User: The target is a bacterial BrnT family toxin.

Target sequence: MYYMKLAFTWDENKNASNKQKHGVSFEEASTIFNSSPLEIFEDPDHSDAEDRYIAVGFSDKARALIVVHCENNVGTEIRIISARKATNKERTEVFGG

Starting nanobody, numbered sequentially along the chain: EVQLVESGGGLVQPGGSLRLSCAASGFPFLFYAMSWVRQAPGKGLEWIGRIYPDDSANYNPSLKSLVTISRDNSKNTLYLQMNSLRAEDTATYYCAKDDDPDGEPIEGLDGLDYWGQGTTVTVSS

Predicted complex (target, then binder):
């Protein structure tokens, strides 16, 4: 039986600016990938060398986040690009009311 | 393939009202801010406003009293309501998509990566 650990990467300057703008660190954003519920949407208009996605899930601080990320070909490395709190409307539309 | 298709343009008399639509596809519309932009004949681009995933909107201050932007996520559709139209509102109207779903309120043309082909509004008697 296989299991794989996800590896997370990011630009540390972008992490700092994201914390300032949105009050969300990329460290917190990474925690949504190990919890439920988690919904992932393709975002193909931005992919050059990596597939880009939007993930919606709940962090270890119990808040719903929108996390923009890319993945390597095998899906074992997640590069976080941006993160913010989900709006109430987004949470409702993704997970239901 | 991001597609943005504007409709609803046409001839309208001064003082009239018009609602434009923008049908969006090829990206997860729910998470993106969307803008309306216009270009009068022989003029530069003028940003009208931006609507965010929570339905809040920022407007060009010079146009704020004339326009209302709304969205319908179940139809992937963006709307522009225009009232009290004037001859100077004659323009091609474009919808545009932000390049980043981060939701931060910004003004102007920065961050718009995909544009529709436009719909023409002519305000004339």
């Amino acid at each position: 039986m296989y299991y794989m650990k996800l590896a997370f990467t990011w630009d540390e300057n972008k992490n700092a600016s994201n914390k300032q703008k949105h009050g969300v660190s990329f460290e917190e954003a990474s925690t949504i990938f190990n919890s439920s519920p988690l919904e992932i949407f393709e975002d193909p208009d931005h992919s050059d060398a990596e597939d880009r996605y939007i993930a919606v899930g709940f962090s270890d601080k119990a808040r719903a986040l929108i996390v923009v990320h890319c993945e390597n070909n095998v899906g074992t490395e997640i590069r976080i690009i941006s993160a913010r709190k989900a709006t109430n409307k987004e949470r409702t539309e993704v997970f239901g009311g | 393939e991001v597609q943005l298709v504007e409709s609803g343009g046409g001839l309208v008399q001064p003082g009239g009202s018009l609602r434009l639509s923008c049908a969006a596809s090829g990206f997860p519309f729910l998470f993106y801010a969307m803008s309306w932009v216009r270009q009068a004949p022989g003029k530069g681009l003028e940003w009208i406003g931006r609507i965010y995933p929570d339905d809040s909107a920022n407007y060009n201050p010079s146009l704020k009293s004339l326009v209302t932007i709304s969205r319908d996520n179940s139809k992937n559709t963006l709307y522009l309501q225009m009232n009290s139209l004037r001859a100077e509102d004659t323009a091609t109207y474009y919808c545009a998509k932000d390049d980043d779903p981060d939701g931060e309120p910004i003004e102007g043309l920065d961050g718009l990566d995909y544009w529709g082909q436009g719909t023409t509004v002519t305000v004339s008697s």

All structures and outcomes here are computed rather than measured.

The first trial pairs the binder mutations Asp55→Gly in CDR2 and Asp102→Gly in CDR3. What happens?

Model: Asp55 forms a salt bridge with target Lys89, and Asp102 rests against target His22. Replacing both is predicted to diminish binding, so the starting design remains the current lead. The variant cannot be placed reliably on the target. Glycine removes both acidic side chains and may loosen the loops, but neither mutation can be blamed alone.

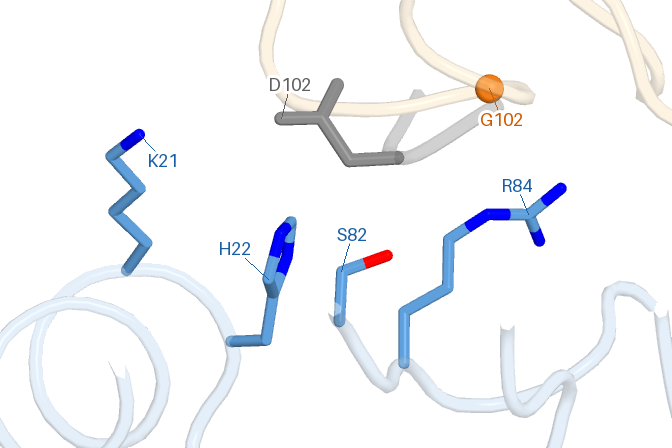
Asp102→Gly laid onto the earlier pose near target Lys21 and His22, with the old side chain gray, the new residue orange and target residues blue. Dashes in these pictures mark polar contacts in a single prediction; the description keeps to bonds found in a majority of the models.

User: What about Tyr32→Ile in CDR1?

Model: Tyr32 lies against target Asp43 and hydrogen-bonds to it. With isoleucine, the modelled interface deteriorates. Ile32 only grazes target Asp43 and Ile54, and a new salt bridge from binder Lys97 to Asp43 apparently cannot make up for the missing ring and hydroxyl.

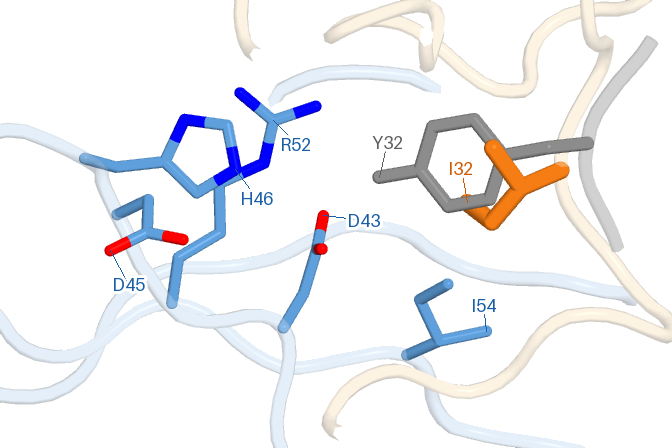
Tyr32→Ile near target Asp43, His46 and Ile54.

User: And Phe31→Val in CDR1 with Asp102→Gln?

Model: Phe31 nestles among target Phe41, Ile54, Val56, Ile66, Glu90 and Val94, and its backbone hydrogen-bonds to target Arg84. Asp102 touches target His22. This variant is predicted to bind much more weakly and has no dependable pose. Valine is probably too short to fill that largely hydrophobic pocket, though losing the charge at 102 may contribute.

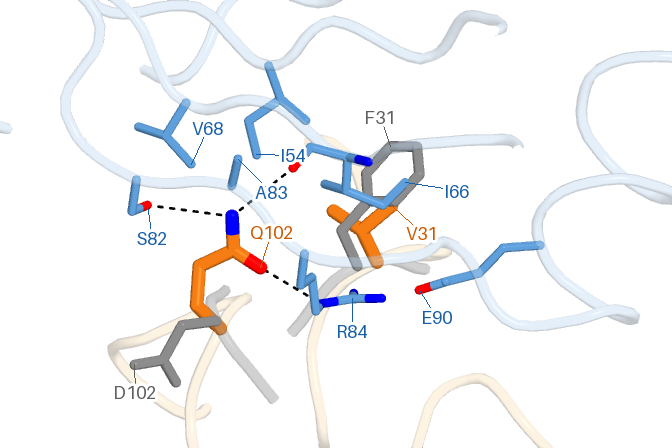
Phe31→Val and Asp102→Gln with target Ile54, Ile66 and Arg84.

User: How does Asp54→Met in CDR2 fare?

Model: Asp54 sits against target Thr87. The mutation is computed to be strongly unfavorable, leaving the binding geometry uncertain. That modest contact does not explain so large an effect. Aspartate might support the loop's shape or suit these polar surroundings better than methionine.

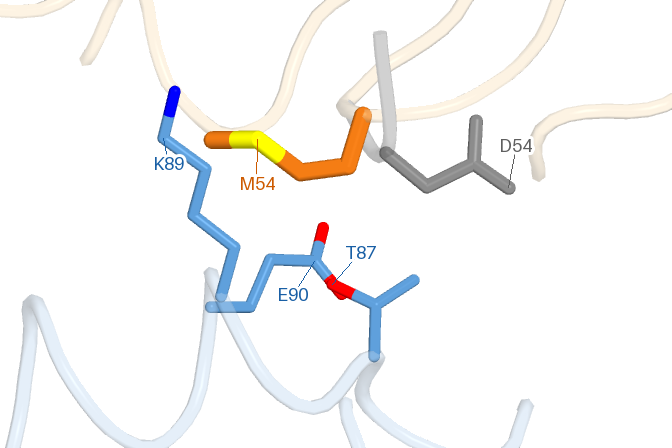
Asp54→Met near target Thr87, Lys89 and Glu90.

User: What do Pro53→Asp in CDR2 and Glu104→Gln in CDR3 do?

Model: Pro53 contacts target Glu90, while Glu104 lies along target Lys21 and His22. The pair is predicted to be harmful, and no clear pose emerges. Aspartate may be repelled by Glu90, and glutamine gives up a charge that could attract Lys21.

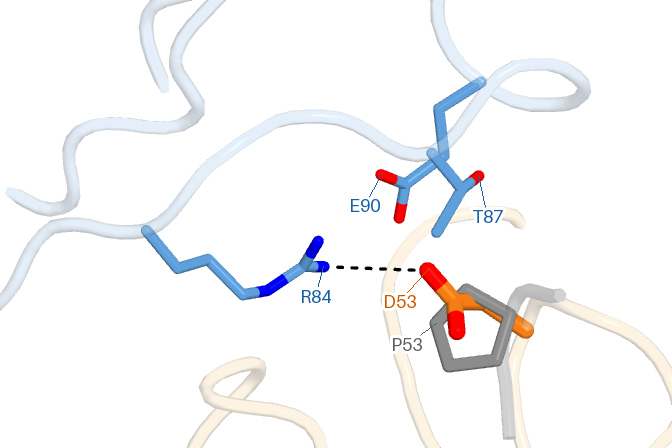
Pro53→Asp near target Arg84, Thr87 and Glu90.

User: Suppose Phe31→Trp comes with Tyr114→Gly in CDR3?

Model: Phe31 occupies the target's hydrophobic pocket, and Tyr114 leans on target Asp45. Together the mutations are predicted to diminish binding sharply. With no trustworthy pose, one possibility is that tryptophan is too bulky for the pocket, but glycine's effect cannot be separated out.

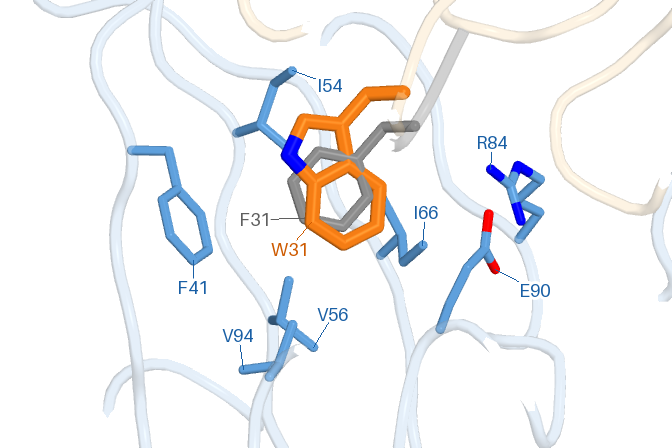
Phe31→Trp among target Phe41, Ile54, Val56 and Ile66.

User: What about Phe31→Asp with Asp102→Tyr?

Model: The original residues meet the target's pocket and His22, respectively. The modelled interface deteriorates greatly, and the binder has no settled placement. Burying a carboxylate among hydrophobic side chains is likely costly, and tyrosine may fit poorly where a small acid sat.

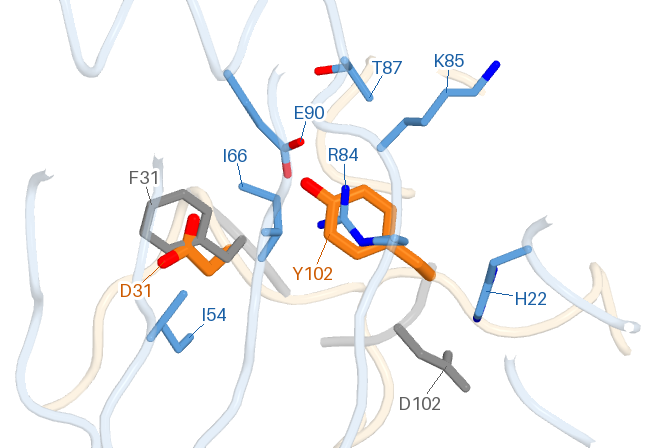
Phe31→Asp and Asp102→Tyr laid onto the earlier pose, with target His22, Ile54 and Ile66.

User: Does Asp100→Thr in CDR3 matter?

Model: Asp100 only brushes target Lys14, Arg52 and Ser82. The mutation is predicted to be harmless but brings no clear gain, so the starting design stays the current lead. Thr100 keeps a faint contact with Arg52, suggesting a peripheral position.

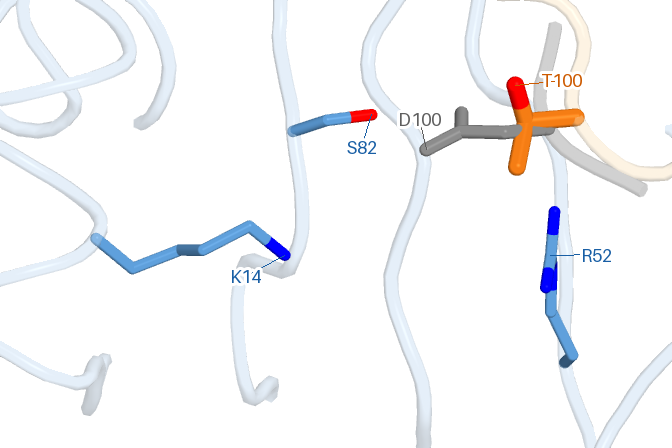
Asp100→Thr near target Lys14, Arg52 and Ser82.

User: And its neighbor, Pro101→Val?

Model: Pro101 rests on target Ile54 and Val68, with a backbone hydrogen bond to target Arg84. Valine is predicted to boost binding, and this design becomes the current lead. Val101 keeps the Ile54 contact and the backbone bond. Elsewhere, binder Asp102 gains a hydrogen bond to target His22, and the binder's framework Asn73 touches and hydrogen-bonds to target Glu93. Removing proline's ring may let the loop settle differently while staying hydrophobic.

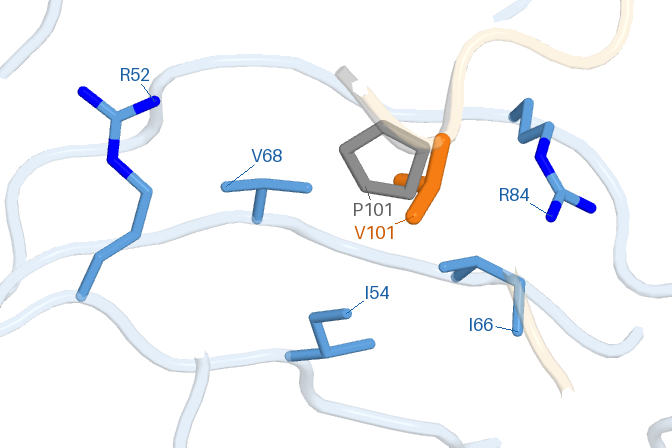
Pro101→Val with target Ile54, Val68 and Arg84.

User: On that background, what does Pro28→Phe in CDR1 do?

Model: Pro28 now skims target Phe41, Glu42, Asp43, Pro44 and Ile54. Phenylalanine is predicted to be very harmful, with no reliable pose. Such light contacts do not account for this. Proline may shape the loop that presents binder Phe31, or the larger ring may lack room.

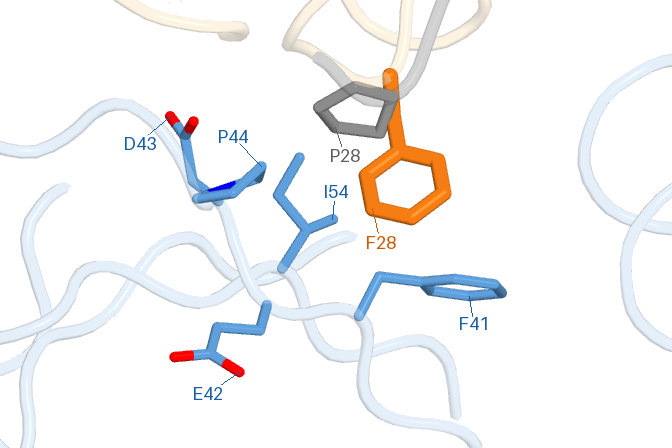
Pro28→Phe beside target Phe41, Glu42, Asp43 and Pro44.

User: What about Phe31→Tyr by itself?

Model: Phe31 still fills the pocket around target Phe41, Ile54, Val56 and Ile66. The tyrosine variant is predicted to bind far more weakly and cannot be positioned with confidence. Only a hydroxyl is added, which suggests that the pocket has neither spare room nor a suitable partner for a buried polar group.

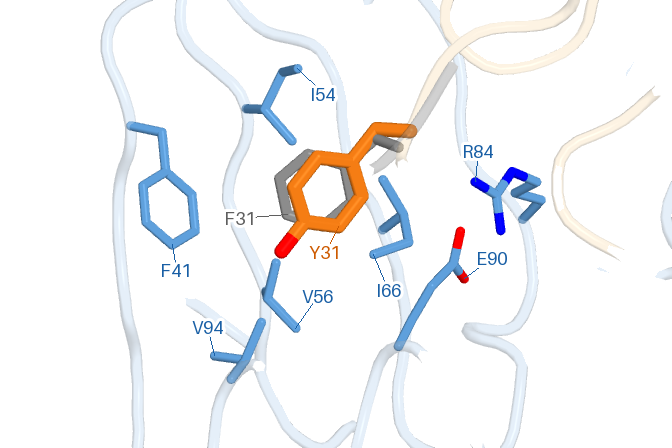
Phe31→Tyr among target Phe41, Val56, Ile66 and Val94.

User: How does Asp102→Glu turn out?

Model: In the current lead, Asp102 forms a salt bridge with target Lys21 and a hydrogen bond with target His22. Lengthening it is computed to be unfavorable. Glu102 pairs with both Lys14 and Lys21 on the target, but the His22 bond disappears, as does the bond from binder Asn73 to target Glu93. Precise reach seems to matter more here than an extra salt bridge.

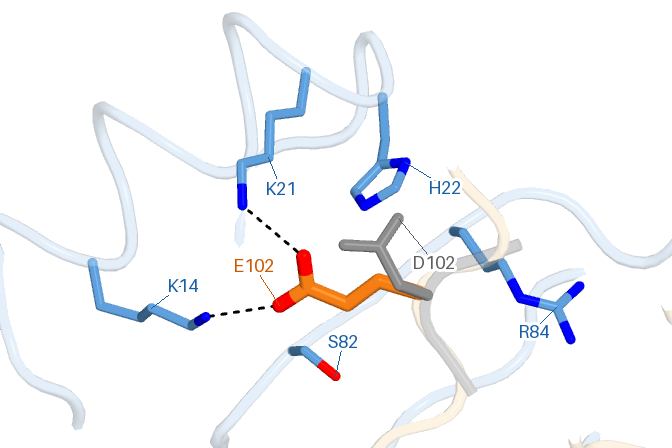
Asp102→Glu with target Lys14, Lys21 and His22.

User: What happens with Gly103→Ile and Tyr114→Lys, both in CDR3?

Model: Gly103 scarcely reaches target Arg84, and Tyr114 lies against target Asp45. The modelled interface improves, so both mutations join Val101 in the current lead. Ile103 now presses against Arg84, while Lys114 has no persistent target contact. Isoleucine may cover the arginine's aliphatic stretch, and lysine may be drawn toward the target's acidic loop from a distance. Their separate shares are unknown.

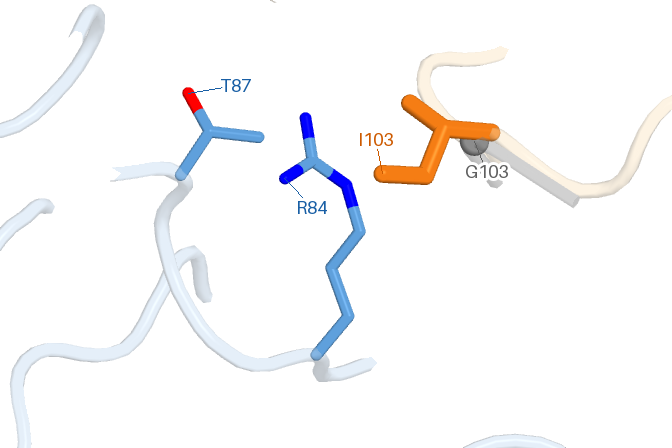
Gly103→Ile near target Arg84 and Thr87.

User: And Gly26→Leu with Ala33→Ser in CDR1?

Model: Gly26 lightly touches target Pro44, and Ala33 makes no lasting target contact. The pair is predicted to be helpful and is carried into the current lead. Leu26 still only grazes Pro44 and Ser33 has no steady partner, although binder Asp102 now fits against target His22. The mutated residues' own contacts do not explain the gain, so an indirect effect on loop shape is possible.

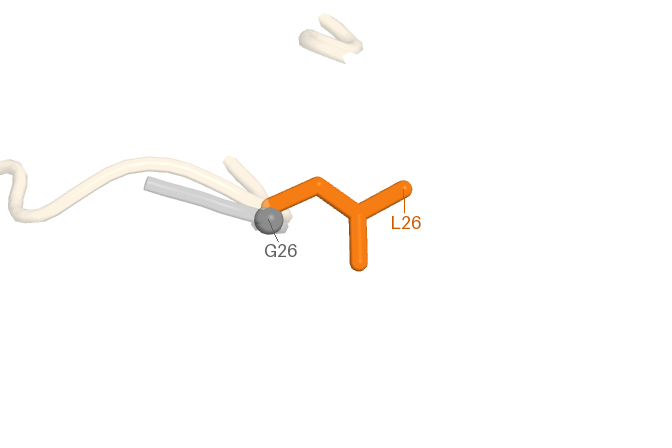
Gly26→Leu, with no target residue close enough to be drawn.

User: What if Ile103→Gly and Lys114→Tyr restore those original residues?

Model: Ile103 lies on target Arg84, and Lys114 now just reaches target Asp45. The reversal is predicted to diminish binding greatly, so the current lead stands. Tyr114 regains its Asp45 contact, but Gly103 leaves Arg84. Binder Asp102 shifts its packing from target His22 to Lys21, and binder Glu104 loses its salt bridge with that lysine. Ile103 and Lys114 as a pair may therefore help organize CDR3.

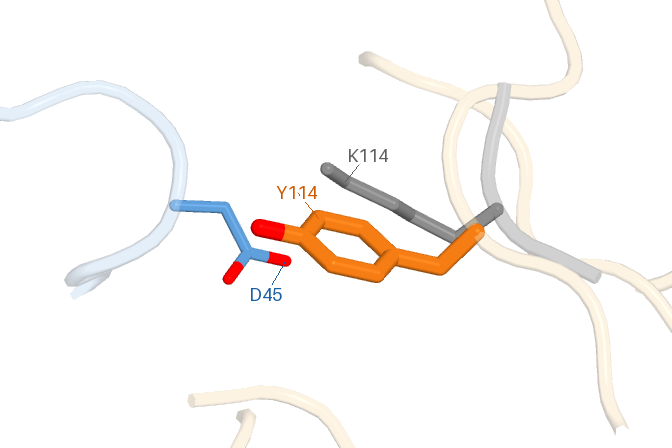
Lys114→Tyr beside target Asp45.

User: How about Asp55→Gln with Val101→Gln?

Model: Asp55 pairs with target Lys89, and Val101's backbone bonds to target Arg84. The combination is computed to be highly unfavorable and yields no credible pose. Likely causes are the lost charge pairing, a polar amide near the target's hydrophobic strands, or both.

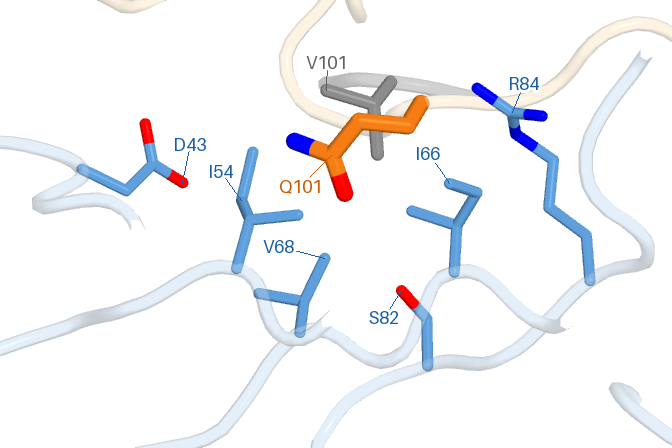
Val101→Gln near target Ile54, Ile66, Val68 and Arg84.

User: What comes of Asp55→Gly with Pro105→Asp in CDR3?

Model: Asp55 holds its salt bridge to target Lys89, whereas Pro105 has no consistent target contact. This design is predicted to bind more weakly. Gly55 hardly meets Lys89, Asp105 finds no partner, and binder Asn73 loses its hold on target Glu93. The missing bridge fits the other replacements of Asp55, though each comes with a second mutation.

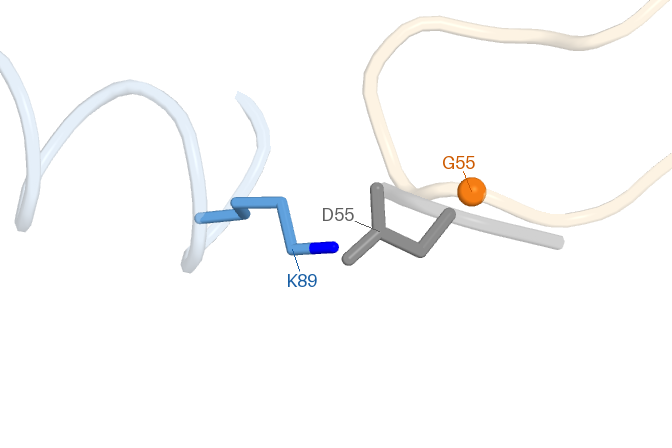
Asp55→Gly beside target Lys89.

User: And Phe31→Ser with Tyr32→Phe?

Model: Phe31 fills the target's pocket, while Tyr32 rests on target Asp43 and hydrogen-bonds to both it and target His46. The modelled interface deteriorates severely, with no convincing pose, and the current lead is kept. Serine probably leaves the pocket mostly empty, and phenylalanine lacks tyrosine's hydrogen-bonding hydroxyl.

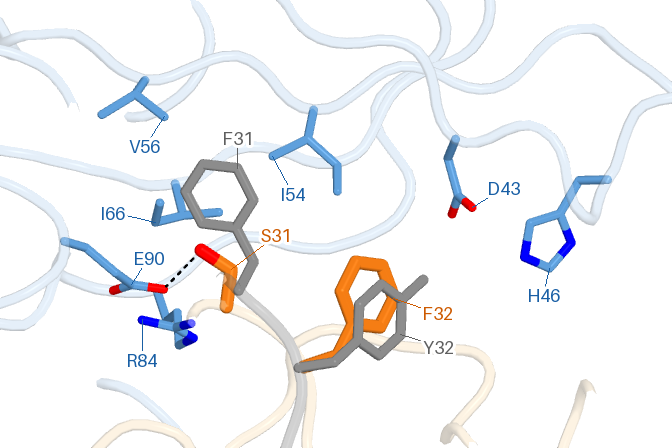
Phe31→Ser and Tyr32→Phe with target Asp43, His46, Ile54 and Ile66.

User: Which design is best overall?

Model: It is the one carrying Gly26→Leu, Ala33→Ser, Pro101→Val, Gly103→Ile and Tyr114→Lys. It is predicted to bind much more tightly than the starting nanobody, and its interface is modelled with confidence.

Final sequence: EVQLVESGGGLVQPGGSLRLSCAASLFPFLFYSMSWVRQAPGKGLEWIGRIYPDDSANYNPSLKSLVTISRDNSKNTLYLQMNSLRAEDTATYYCAKDDDVDIEPIEGLDGLDKWGQGTTVTVSS

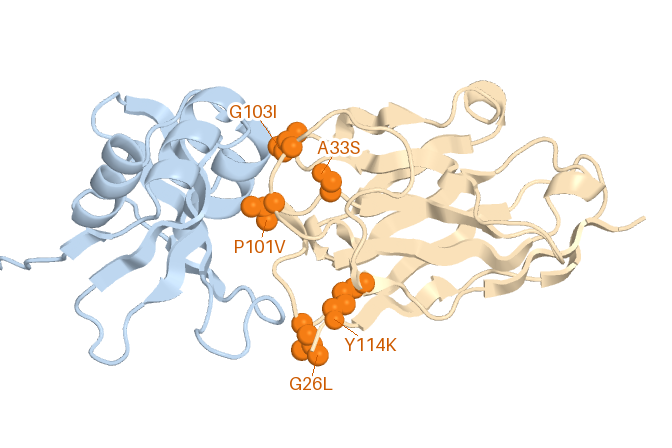
The final complex, with the target pale blue, the binder pale orange and side chains that differ from the start as orange spheres.

User: What does this target want from a binder?

Model: The predictions favor phenylalanine at binder position 31, in the pocket lined by target Phe41, Ile54, Val56, Ile66 and Val94. Beside it, they favor Tyr32 for hydrogen bonds to target Asp43 and His46, and a compact proline at 28. In CDR2, they favor keeping Pro53 against target Glu90, Asp54 by target Thr87 and an acid at 55 for target Lys89.

In CDR3, they favor valine at 101 with its backbone bonded to target Arg84, and a short aspartate at 102 that, with Glu104, engages target Lys21 and His22. Isoleucine at 103 against Arg84 is favored together with Lys114, and Leu26 and Ser33 are likewise supported only as a pair.

They argue against smaller, larger or more polar residues at 31, most directly tyrosine, and against phenylalanine at 28 or methionine at 54. They also disfavor lengthening Asp102 and, on evidence from paired mutations, removing the acids that face the target's lysines.